Nanobody mutations at the surface of FliT

The target is the flagellar protein FliT from Thioalkalivibrio sp., and the binder is a 122-residue nanobody. The site is a loop and the helical stretches on either side of it.

Target sequence: MSTEAARGHLEEALVLVDEALAAAECGEWEQVSELDARCRDASRAVADALQGYDPRPLVNGFVRLRERHRRLLELAEEHRDELARASRESRRGRQGARAYEDNT

Starting nanobody: QVQLQESGGGLVQAGGSLRLSCAASGNISSIVLVGWYRQAPGKEREFVASIIIEGIINYADSVKGRFTISRDNAKNTVYLQMNSLKPEDTAVYYCAVDTLSSASSADEFDYWGQGTQVTVSS

In silico complex, binder last:
Amino acid sequence: MSTEAARGHLEEALVLVDEALAAAECGEWEQVSELDARCRDASRAVADALQGYDPRPLVNGFVRLRERHRRLLELAEEHRDELARASRESRRGRQGARAYEDNT
Amino acid sequence: QVQLQESGGGLVQAGGSLRLSCAASGNISSIVLVGWYRQAPGKEREFVASIIIEGIINYADSVKGRFTISRDNAKNTVYLQMNSLKPEDTAVYYCAVDTLSSASSADEFDYWGQGTQVTVSS
């Protein structure tokens, strides 16, 4: 009975994290932030709805959610690393553009 | 591939306290859920408490406020602190775990302890 409510919230969290992953792969990082926030809200709702009940029927969903969220964190870290590299490369690119202009 | 060893059961007067331990060994990194269940004579096994790898803790309504589940990661041990014990808490208490590879069956855990008897006298 109350595990039904928890299952609904877990299914919502799984949809949201999959949407966030898709957005991350398309480079839509503002949308990723919004979807991740909603996913965390749904995850808290799972815990609230499970109070008093055996969570075991939902364990597979929890495992899936953890794996999806871990993947999302990996993509987010790669994105932050790419931004850091792009900043350094932009400074090097401006130096290179000056050299190119000098040699042209 | 996971071994569970329970301890801490015994005889106690109503209102007393006991602390159960479930020590895990073997391939413990695959454990995703640790639960405590109990079975009184002539009754079905029932859920008592659980802790999921993400830190989510759940209690049956009948024990909420009296029992506390906790984990000691350094010892790979899960505890069930049982306070304000009642005769109705008399049962064999089982530790059970699910792992990543077979966490799909609602009716069967991957691994069970042997059980420890808790007897609460009135």
């Amino acid at each position: 009975m109350s595990t039904e409510a928890a299952r609904g919230h877990l299914e919502e969290a799984l949809v949201l994290v999959d949407e966030a992953l898709a957005a991350a792969e398309c480079g839509e990082w503002e949308q990723v932030s919004e979807l991740d926030a909603r996913c965390r809200d749904a995850s808290r709702a799972v815990a609230d709805a499970l109070q008093g009940y055996d969570p075991r029927p939902l364990v597979n969903g929890f495992v899936r959610l953890r794996e999806r969220h871990r993947r999302l964190l990996e993509l987010a870290e790669e994105h932050r690393d790419e931004l850091a590299r792009a900043s350094r490369e932009s400074r090097r690119g401006r130096q290179g553009a000056r050299a190119y202009e000098d040699n042209t | 591939q996971v071994q569970l060893q329970e301890s801490g059961g015994g005889l106690v007067q109503a209102g007393g306290s006991l602390r159960l331990s479930c020590a895990a060994s073997g391939n413990i990194s695959s454990i995703v859920l640790v639960g405590w269940y109990r079975q009184a004579p002539g009754k079905e096994r029932e859920f008592v408490a659980s802790i999921i790898i993400e830190g989510i803790i759940n209690y049956a309504d009948s024990v909420k406020g009296r029992f506390t589940i906790s984990r000691d990661n350094a010892k790979n041990t899960v505890y069930l602190q049982m306070n304000s014990l009642k005769p109705e808490d008399t049962a064999v208490y089982y530790c059970a775990v699910d792992t990543l590879s077979s966490a799909s069956s609602a009716d069967e855990f991957d691994y069970w302890g042997q059980g420890t008897q808790v007897t609460v006298s009135s």

Numbering is sequential along each chain, not by an antibody scheme. All structures and binding effects here are computed rather than measured.

The target's loop runs from Gln51 to Arg56, flanked by helical Leu50, Val59, Asn60, Phe62, Val63 and Arg66. Mutated residues always belong to the nanobody, and their partners to FliT unless stated otherwise. Each variant is built on and compared with the reference, the best design so far.

I52F/A106E changes Ile52 in CDR2, which lies against target Pro55 and Phe62, and Ala106 in CDR3, which has a backbone hydrogen bond to Arg56. Put simply, the binder is predicted to stick about as before. Phe52 adds target Val59, but Glu106 only grazes Asn60, and nanobody Ile53 and Asn58 lose their packing. Gains and losses may cancel.

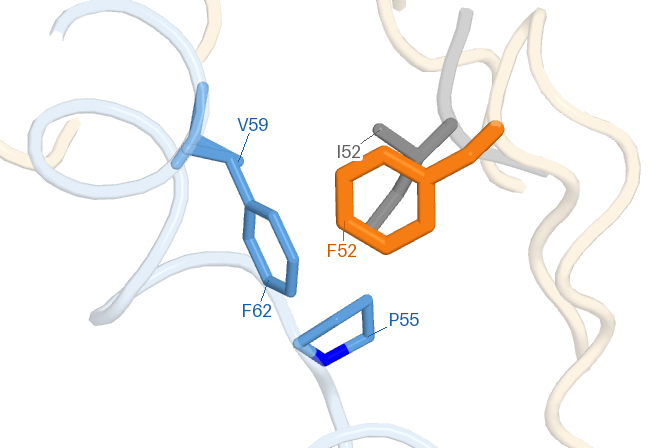
I52F near target Pro55, Val59 and Phe62, with the old side chain gray, the new one orange and target residues blue. Here and below, any dashes link polar atoms that lie close in one sampled model; the text goes by what most predictions agree on, which may be fewer bonds.

I53L/N58L alters CDR2, where Ile53 touches target Arg66 and Asn58 touches Pro55. This variant is computed to bind more strongly and becomes the reference. Leu53 also reaches target Phe62, and Leu58 adds Leu50 and Gln51. Broader hydrophobic packing probably helps, though neither mutation is isolated.

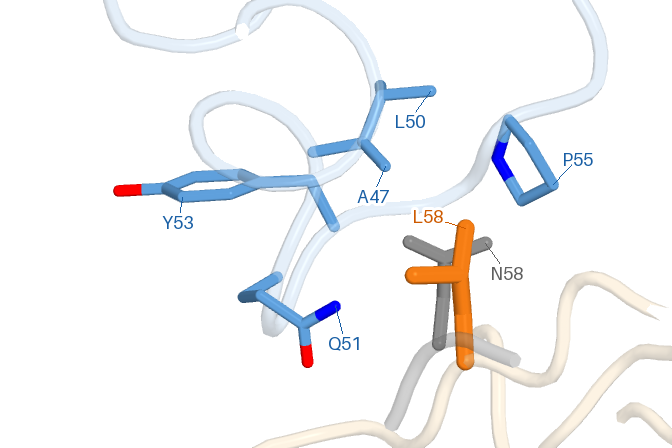
N58L with target Ala47, Leu50, Gln51, Tyr53 and Pro55.

A103H/D107W changes CDR3, where Ala103 brushes target Asn60 and Asp107 now makes a backbone hydrogen bond to Arg56. With these mutations, predicted binding appears diminished. His103 finds no steady partner, and Trp107 settles on target Val59. The added bulk may rearrange CDR3: nanobody Phe109 leaves Arg56, while Asp98 forms a salt bridge with it.

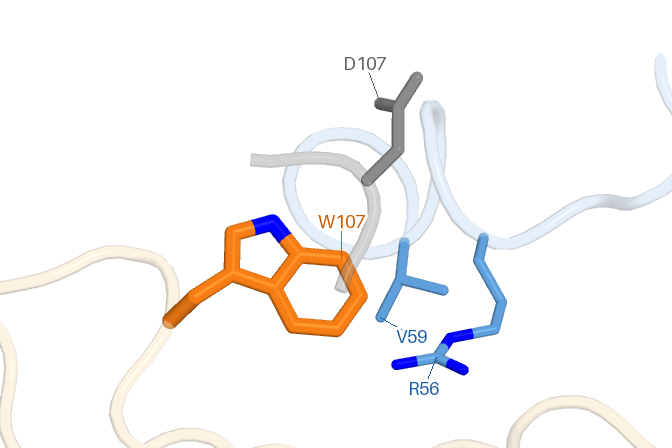
D107W with target Arg56 and Val59, the old binder overlaid on the new pose.

V32H/F109G replaces Val32 in CDR1, resting on target Val63, and Phe109 in CDR3, resting on Arg56. The modelled grip stays about the same. His32 still meets Val63, while Gly109 has no lasting contact. New packing elsewhere, including nanobody Leu33 against Arg56, may make up for the missing ring.

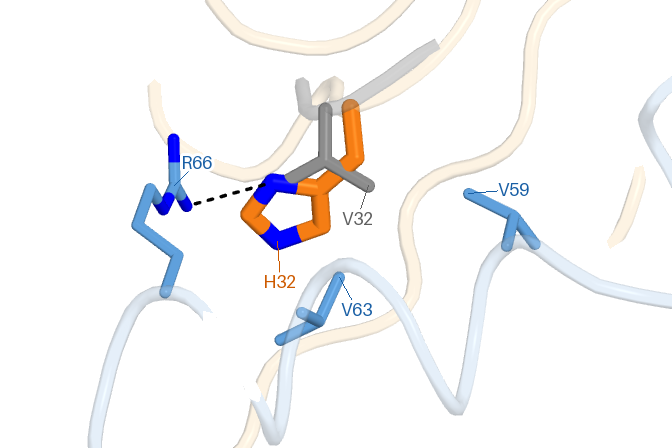
V32H with target Val59, Val63 and Arg66.

L33F changes a CDR1 leucine that touches target Pro55 and Val59. The variant is predicted to bind more strongly and becomes the reference. Phe33 keeps those partners and adds Arg56, and nanobody Asp98 regains its salt bridge to that arginine. The broad ring probably covers this patch better and may help position the arginine.

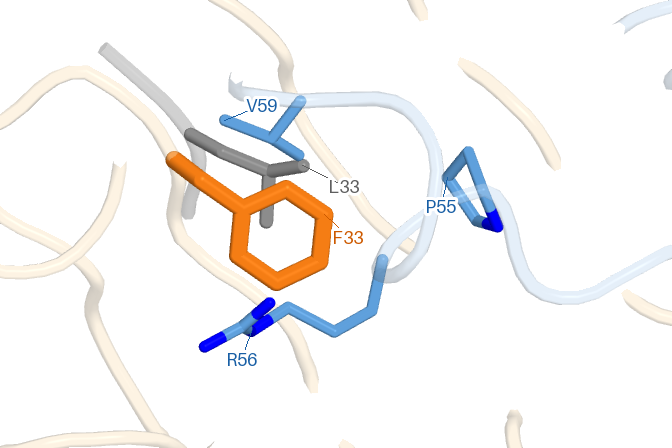
L33F with target Pro55, Arg56 and Val59.

I52F/D107G replaces Ile52, against target Pro55 and Phe62, and Asp107, with its backbone bond to Arg56. In their presence, computed binding appears weaker. Phe52 gains no partners and Gly107 disengages. Nanobody Ile56 loses target Phe62, and Tyr59 loses its backbone bond to target Gly52, suggesting that CDR2 has shifted.

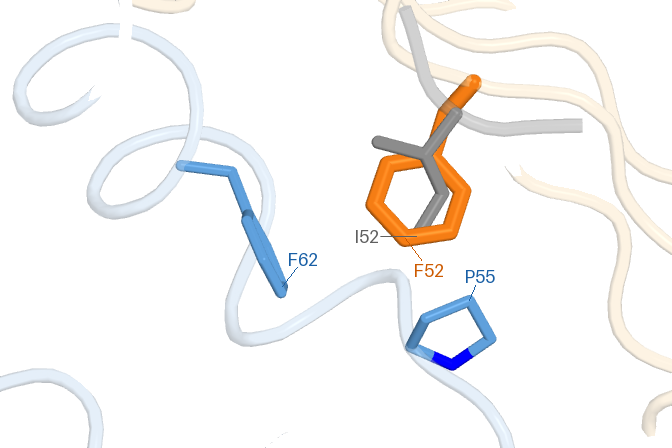
I52F with target Pro55 and Phe62.

D107G alone tests that same Arg56-bonded aspartate. The binder is expected to hold about as tightly as the reference. Gly107 again has no steady contact, so the bond seems dispensable. That points to Phe52 as the likely problem in the previous pair, at least in this background.

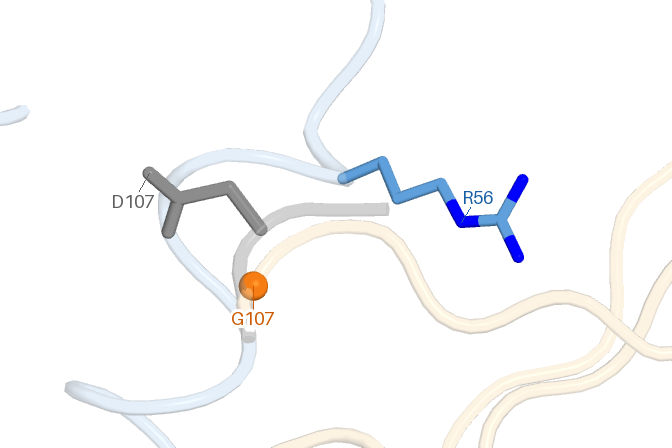
D107G with target Arg56.

F33L/A103V changes Phe33, which spans target Pro55, Arg56 and Val59, and Ala103, now without a steady partner. The variant is modelled as binding less strongly. Leu33 misses Pro55, while Val103 picks up target Asn60. Losing the ring is the likely cost, given the earlier single mutation.

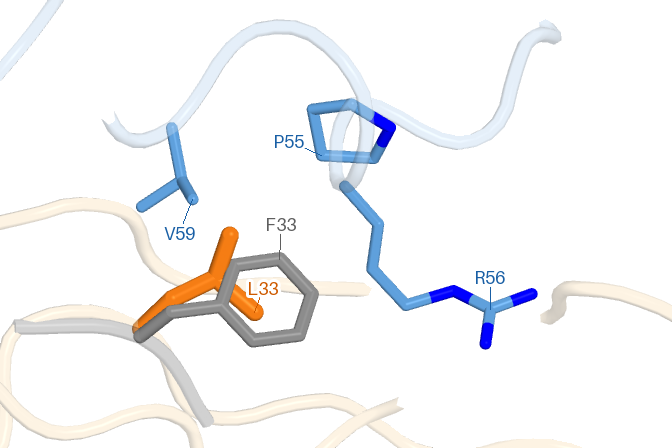
F33L with target Pro55, Arg56 and Val59.

L58P/D107I replaces Leu58, against target Leu50, Gln51 and Pro55, and the Arg56-bonded Asp107. Predicted binding appears essentially unaffected. Pro58 keeps Leu50 and Pro55, and Ile107 only skims Asn60. Leucine's reach to Gln51 seems to matter little.

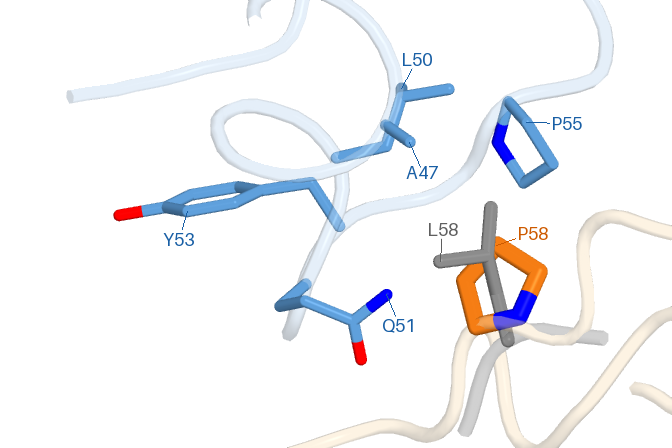
L58P with target Ala47, Leu50, Gln51, Tyr53 and Pro55.

L100I/S104D changes CDR3, where Leu100 lightly touches target Val63 and Arg66, and Ser104 lightly touches Asn60. The binder is computed to stick much as before. Ile100 remains marginal, and Asp104 hydrogen bonds to Asn60. A bond at the rim may simply replace one to water.

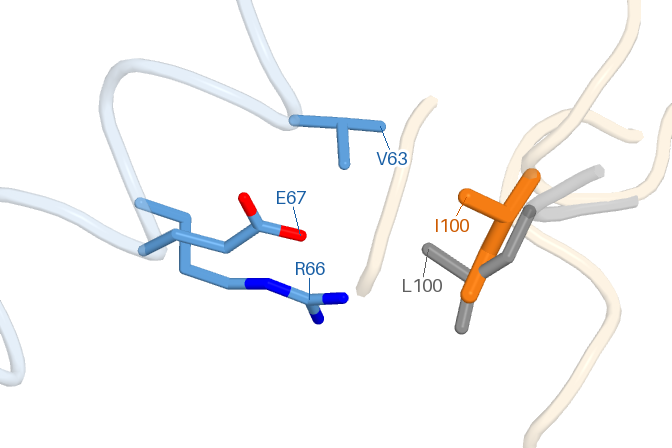
L100I with target Val63, Arg66 and Glu67.

L53M/D98V replaces Leu53, against target Phe62 and Arg66, and Asp98 in CDR3, which packs against Arg56 and forms a salt bridge with it. The variant is predicted to bind about as strongly as the reference. Met53 keeps leucine's partners, and Val98 keeps the packing without the charge. This salt bridge therefore looks optional.

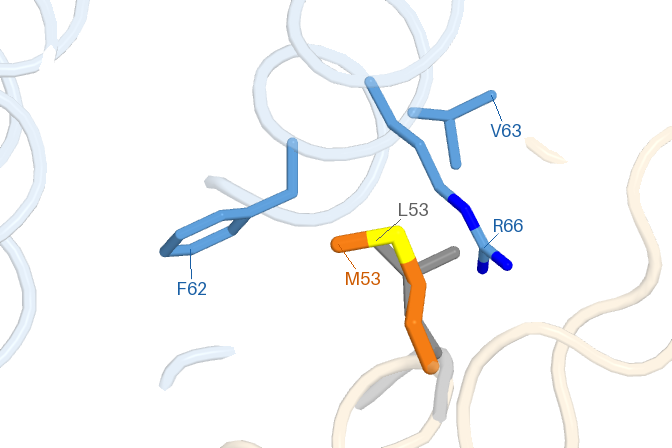
L53M with target Phe62, Val63 and Arg66.

E54I changes a CDR2 glutamate that forms a salt bridge with target Arg66. With this mutation, modelled binding appears diminished. Ile54 makes no stable contact. A hydrophobic side chain cannot balance the arginine's charge, and here no packing takes the bridge's place, which probably explains the loss.

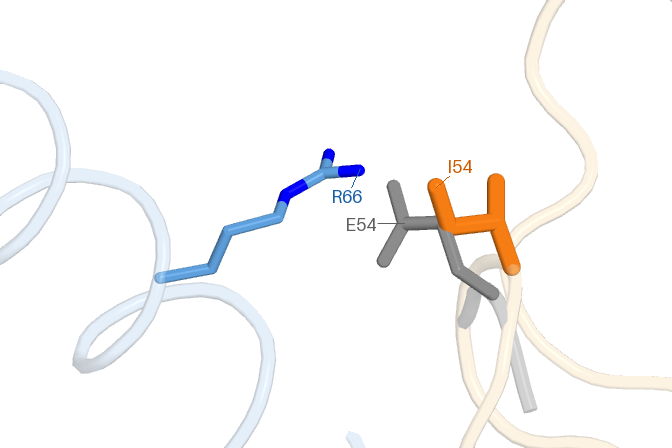
E54I with target Arg66.

V32N/F109W alters Val32, on target Val63, and Phe109, on Arg56. The binder is expected to stick less tightly. Polar Asn32 leaves Val63, while Trp109 covers Arg56 and Val59. Nanobody Phe33 and Asp98 lose their hold on Arg56, perhaps displaced by the larger ring, though either mutation could be responsible.

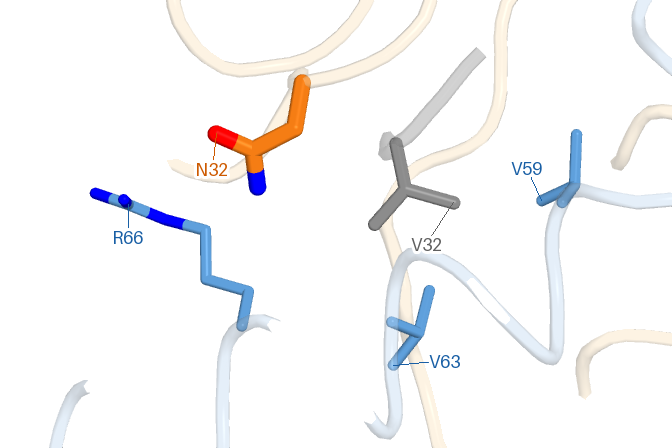
V32N with target Val59, Val63 and Arg66.

F33L/A103G changes Phe33, on target Pro55, Arg56 and Val59, and the unengaged Ala103. The variant is computed to bind less strongly. Leu33 keeps the same partners and Gly103 has no steady ones, so the contacts alone do not explain it. Leucine may simply cover the patch less fully.

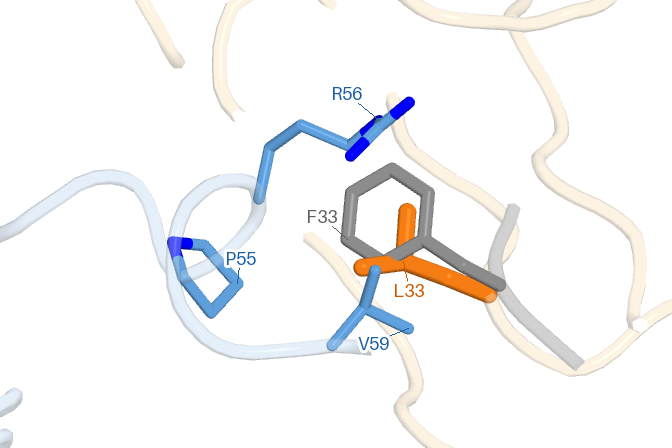
F33L with target Pro55, Arg56 and Val59.

F33L/L53F replaces that same Phe33 along with Leu53, which lies on target Phe62 and Arg66. Predicted binding appears reduced. Phe53 adds target Val63, but Leu33 loses Arg56. A ring at 53 apparently does not compensate for losing the one at 33.

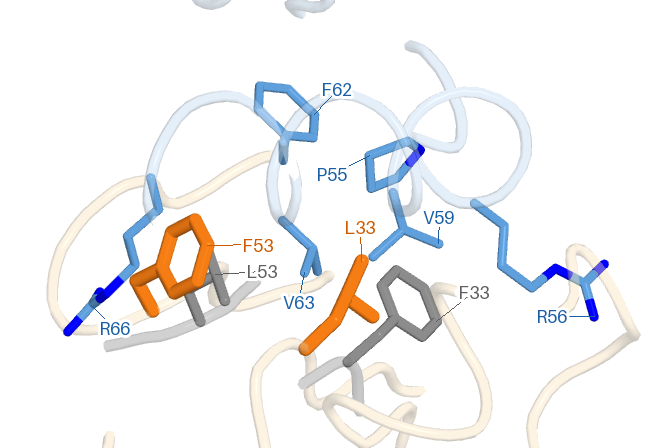
F33L/L53F with target Pro55, Arg56, Val59, Phe62, Val63 and Arg66.

S50F/F109Y changes Ser50 in CDR2, which just grazes target Pro55, and Phe109, on Arg56. The binder is predicted to stick far less tightly. Tyr109 keeps Arg56. Phe50 meets target Pro55 and Phe62, but nanobody Ile52 loses the former and Leu53 the latter. Crowding at 50 is plausible, though not tested alone.

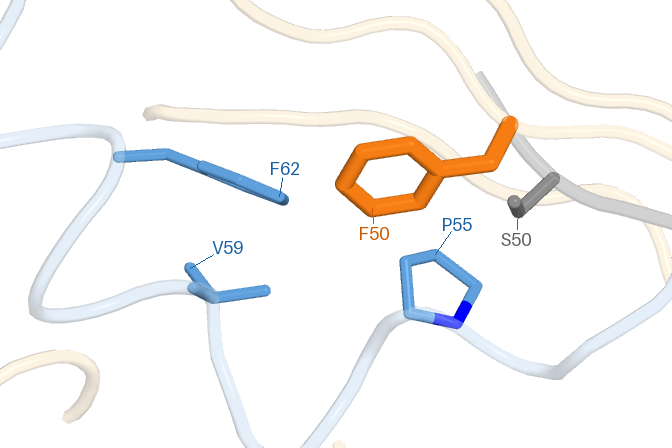
S50F with target Pro55, Val59 and Phe62.

I52L/L58N changes Ile52, on target Pro55 and Phe62, and Leu58, on Leu50, Gln51 and Pro55. The variant is modelled as binding more strongly and becomes the reference. Leu52 lies on target Val59 and Phe62, while Asn58 keeps Pro55 and hydrogen bonds to the backbone of Leu50. Either change could help. The return to asparagine also suggests that Leu53 supplied the earlier CDR2 gain.

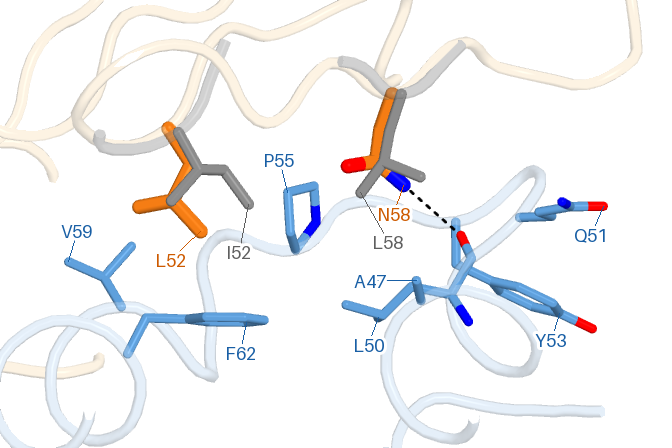
I52L/L58N with target Ala47, Leu50, Gln51, Tyr53, Pro55, Val59 and Phe62.

F33Y adds a hydroxyl to the ring covering target Pro55, Arg56 and Val59. Computed binding appears about unchanged. Tyr33 keeps that packing and hydrogen bonds to target Asp54. The new bond may only repay the cost of stripping water from the polar groups.

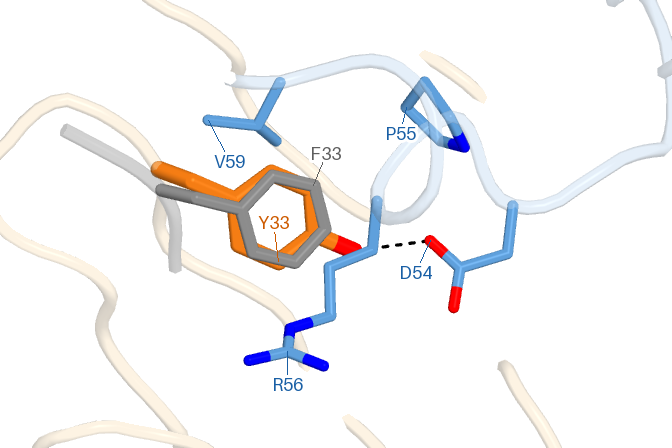
F33Y with target Asp54, Pro55, Arg56 and Val59.

S50D/N58W replaces Ser50 and Asn58, which both touch target Pro55, with Asn58 also bonded to the Leu50 backbone. The binder is predicted to stick far less tightly. No reliable bound arrangement emerges, so contacts cannot explain the result. A buried charge at 50 or excess bulk at 58 are only guesses.

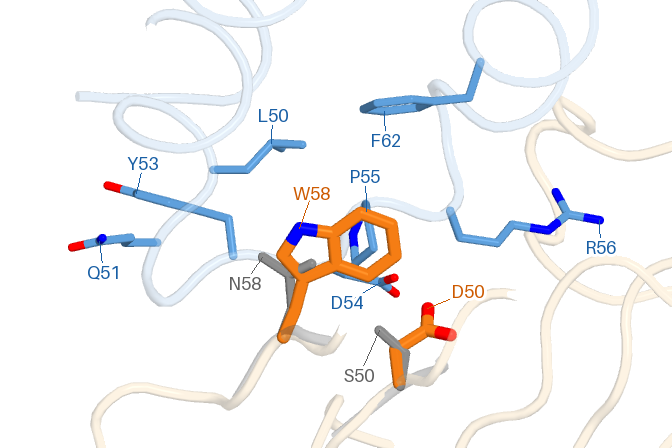
S50D/N58W with target Leu50, Gln51, Tyr53, Asp54, Pro55, Arg56 and Phe62, the variant overlaid on the earlier design's pose.

The best design overall carries L33F/I52L/I53L, with position 58 back to asparagine. It is predicted to bind far better than the starting nanobody, although confidence in the modelled interface is only moderate.

Final nanobody: QVQLQESGGGLVQAGGSLRLSCAASGNISSIVFVGWYRQAPGKEREFVASILLEGIINYADSVKGRFTISRDNAKNTVYLQMNSLKPEDTAVYYCAVDTLSSASSADEFDYWGQGTQVTVSS

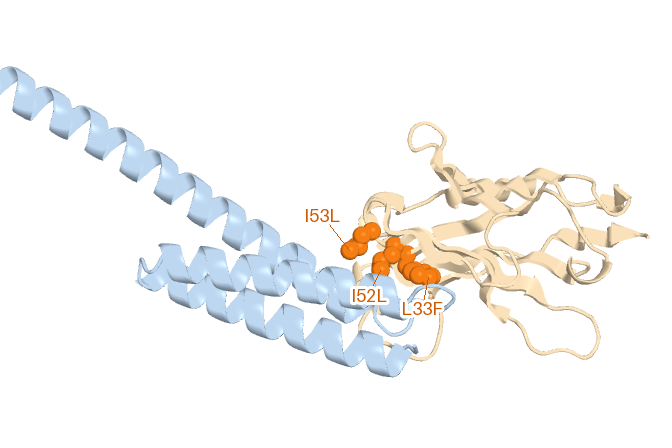
The final complex, with the target pale blue, the binder pale orange and side chains that differ from the start as orange spheres.

Against this target, the predictions favor hydrophobic cover over Pro55, Val59 and Phe62, and a negative charge beside Arg66. On the nanobody, that means phenylalanine or tyrosine at 33, leucine at 52, leucine or methionine at 53, and glutamate at 54. Position 50 is best kept small and neutral, while asparagine at 58 can bond to the target backbone. Nanobody Tyr37, Phe47 and Tyr59 also hold the target loop, but are never mutated here.

CDR3 looks more forgiving, and extra hydrogen bonds bring no predicted gain in the Asp104 and Tyr33 variants. The predictions argue against leucine at 33 and against removing the charge at 54. Less certainly, since the evidence comes from paired mutations, they also disfavor bulk or charge at 50, phenylalanine at 52, and tryptophan at 58, 107 or 109.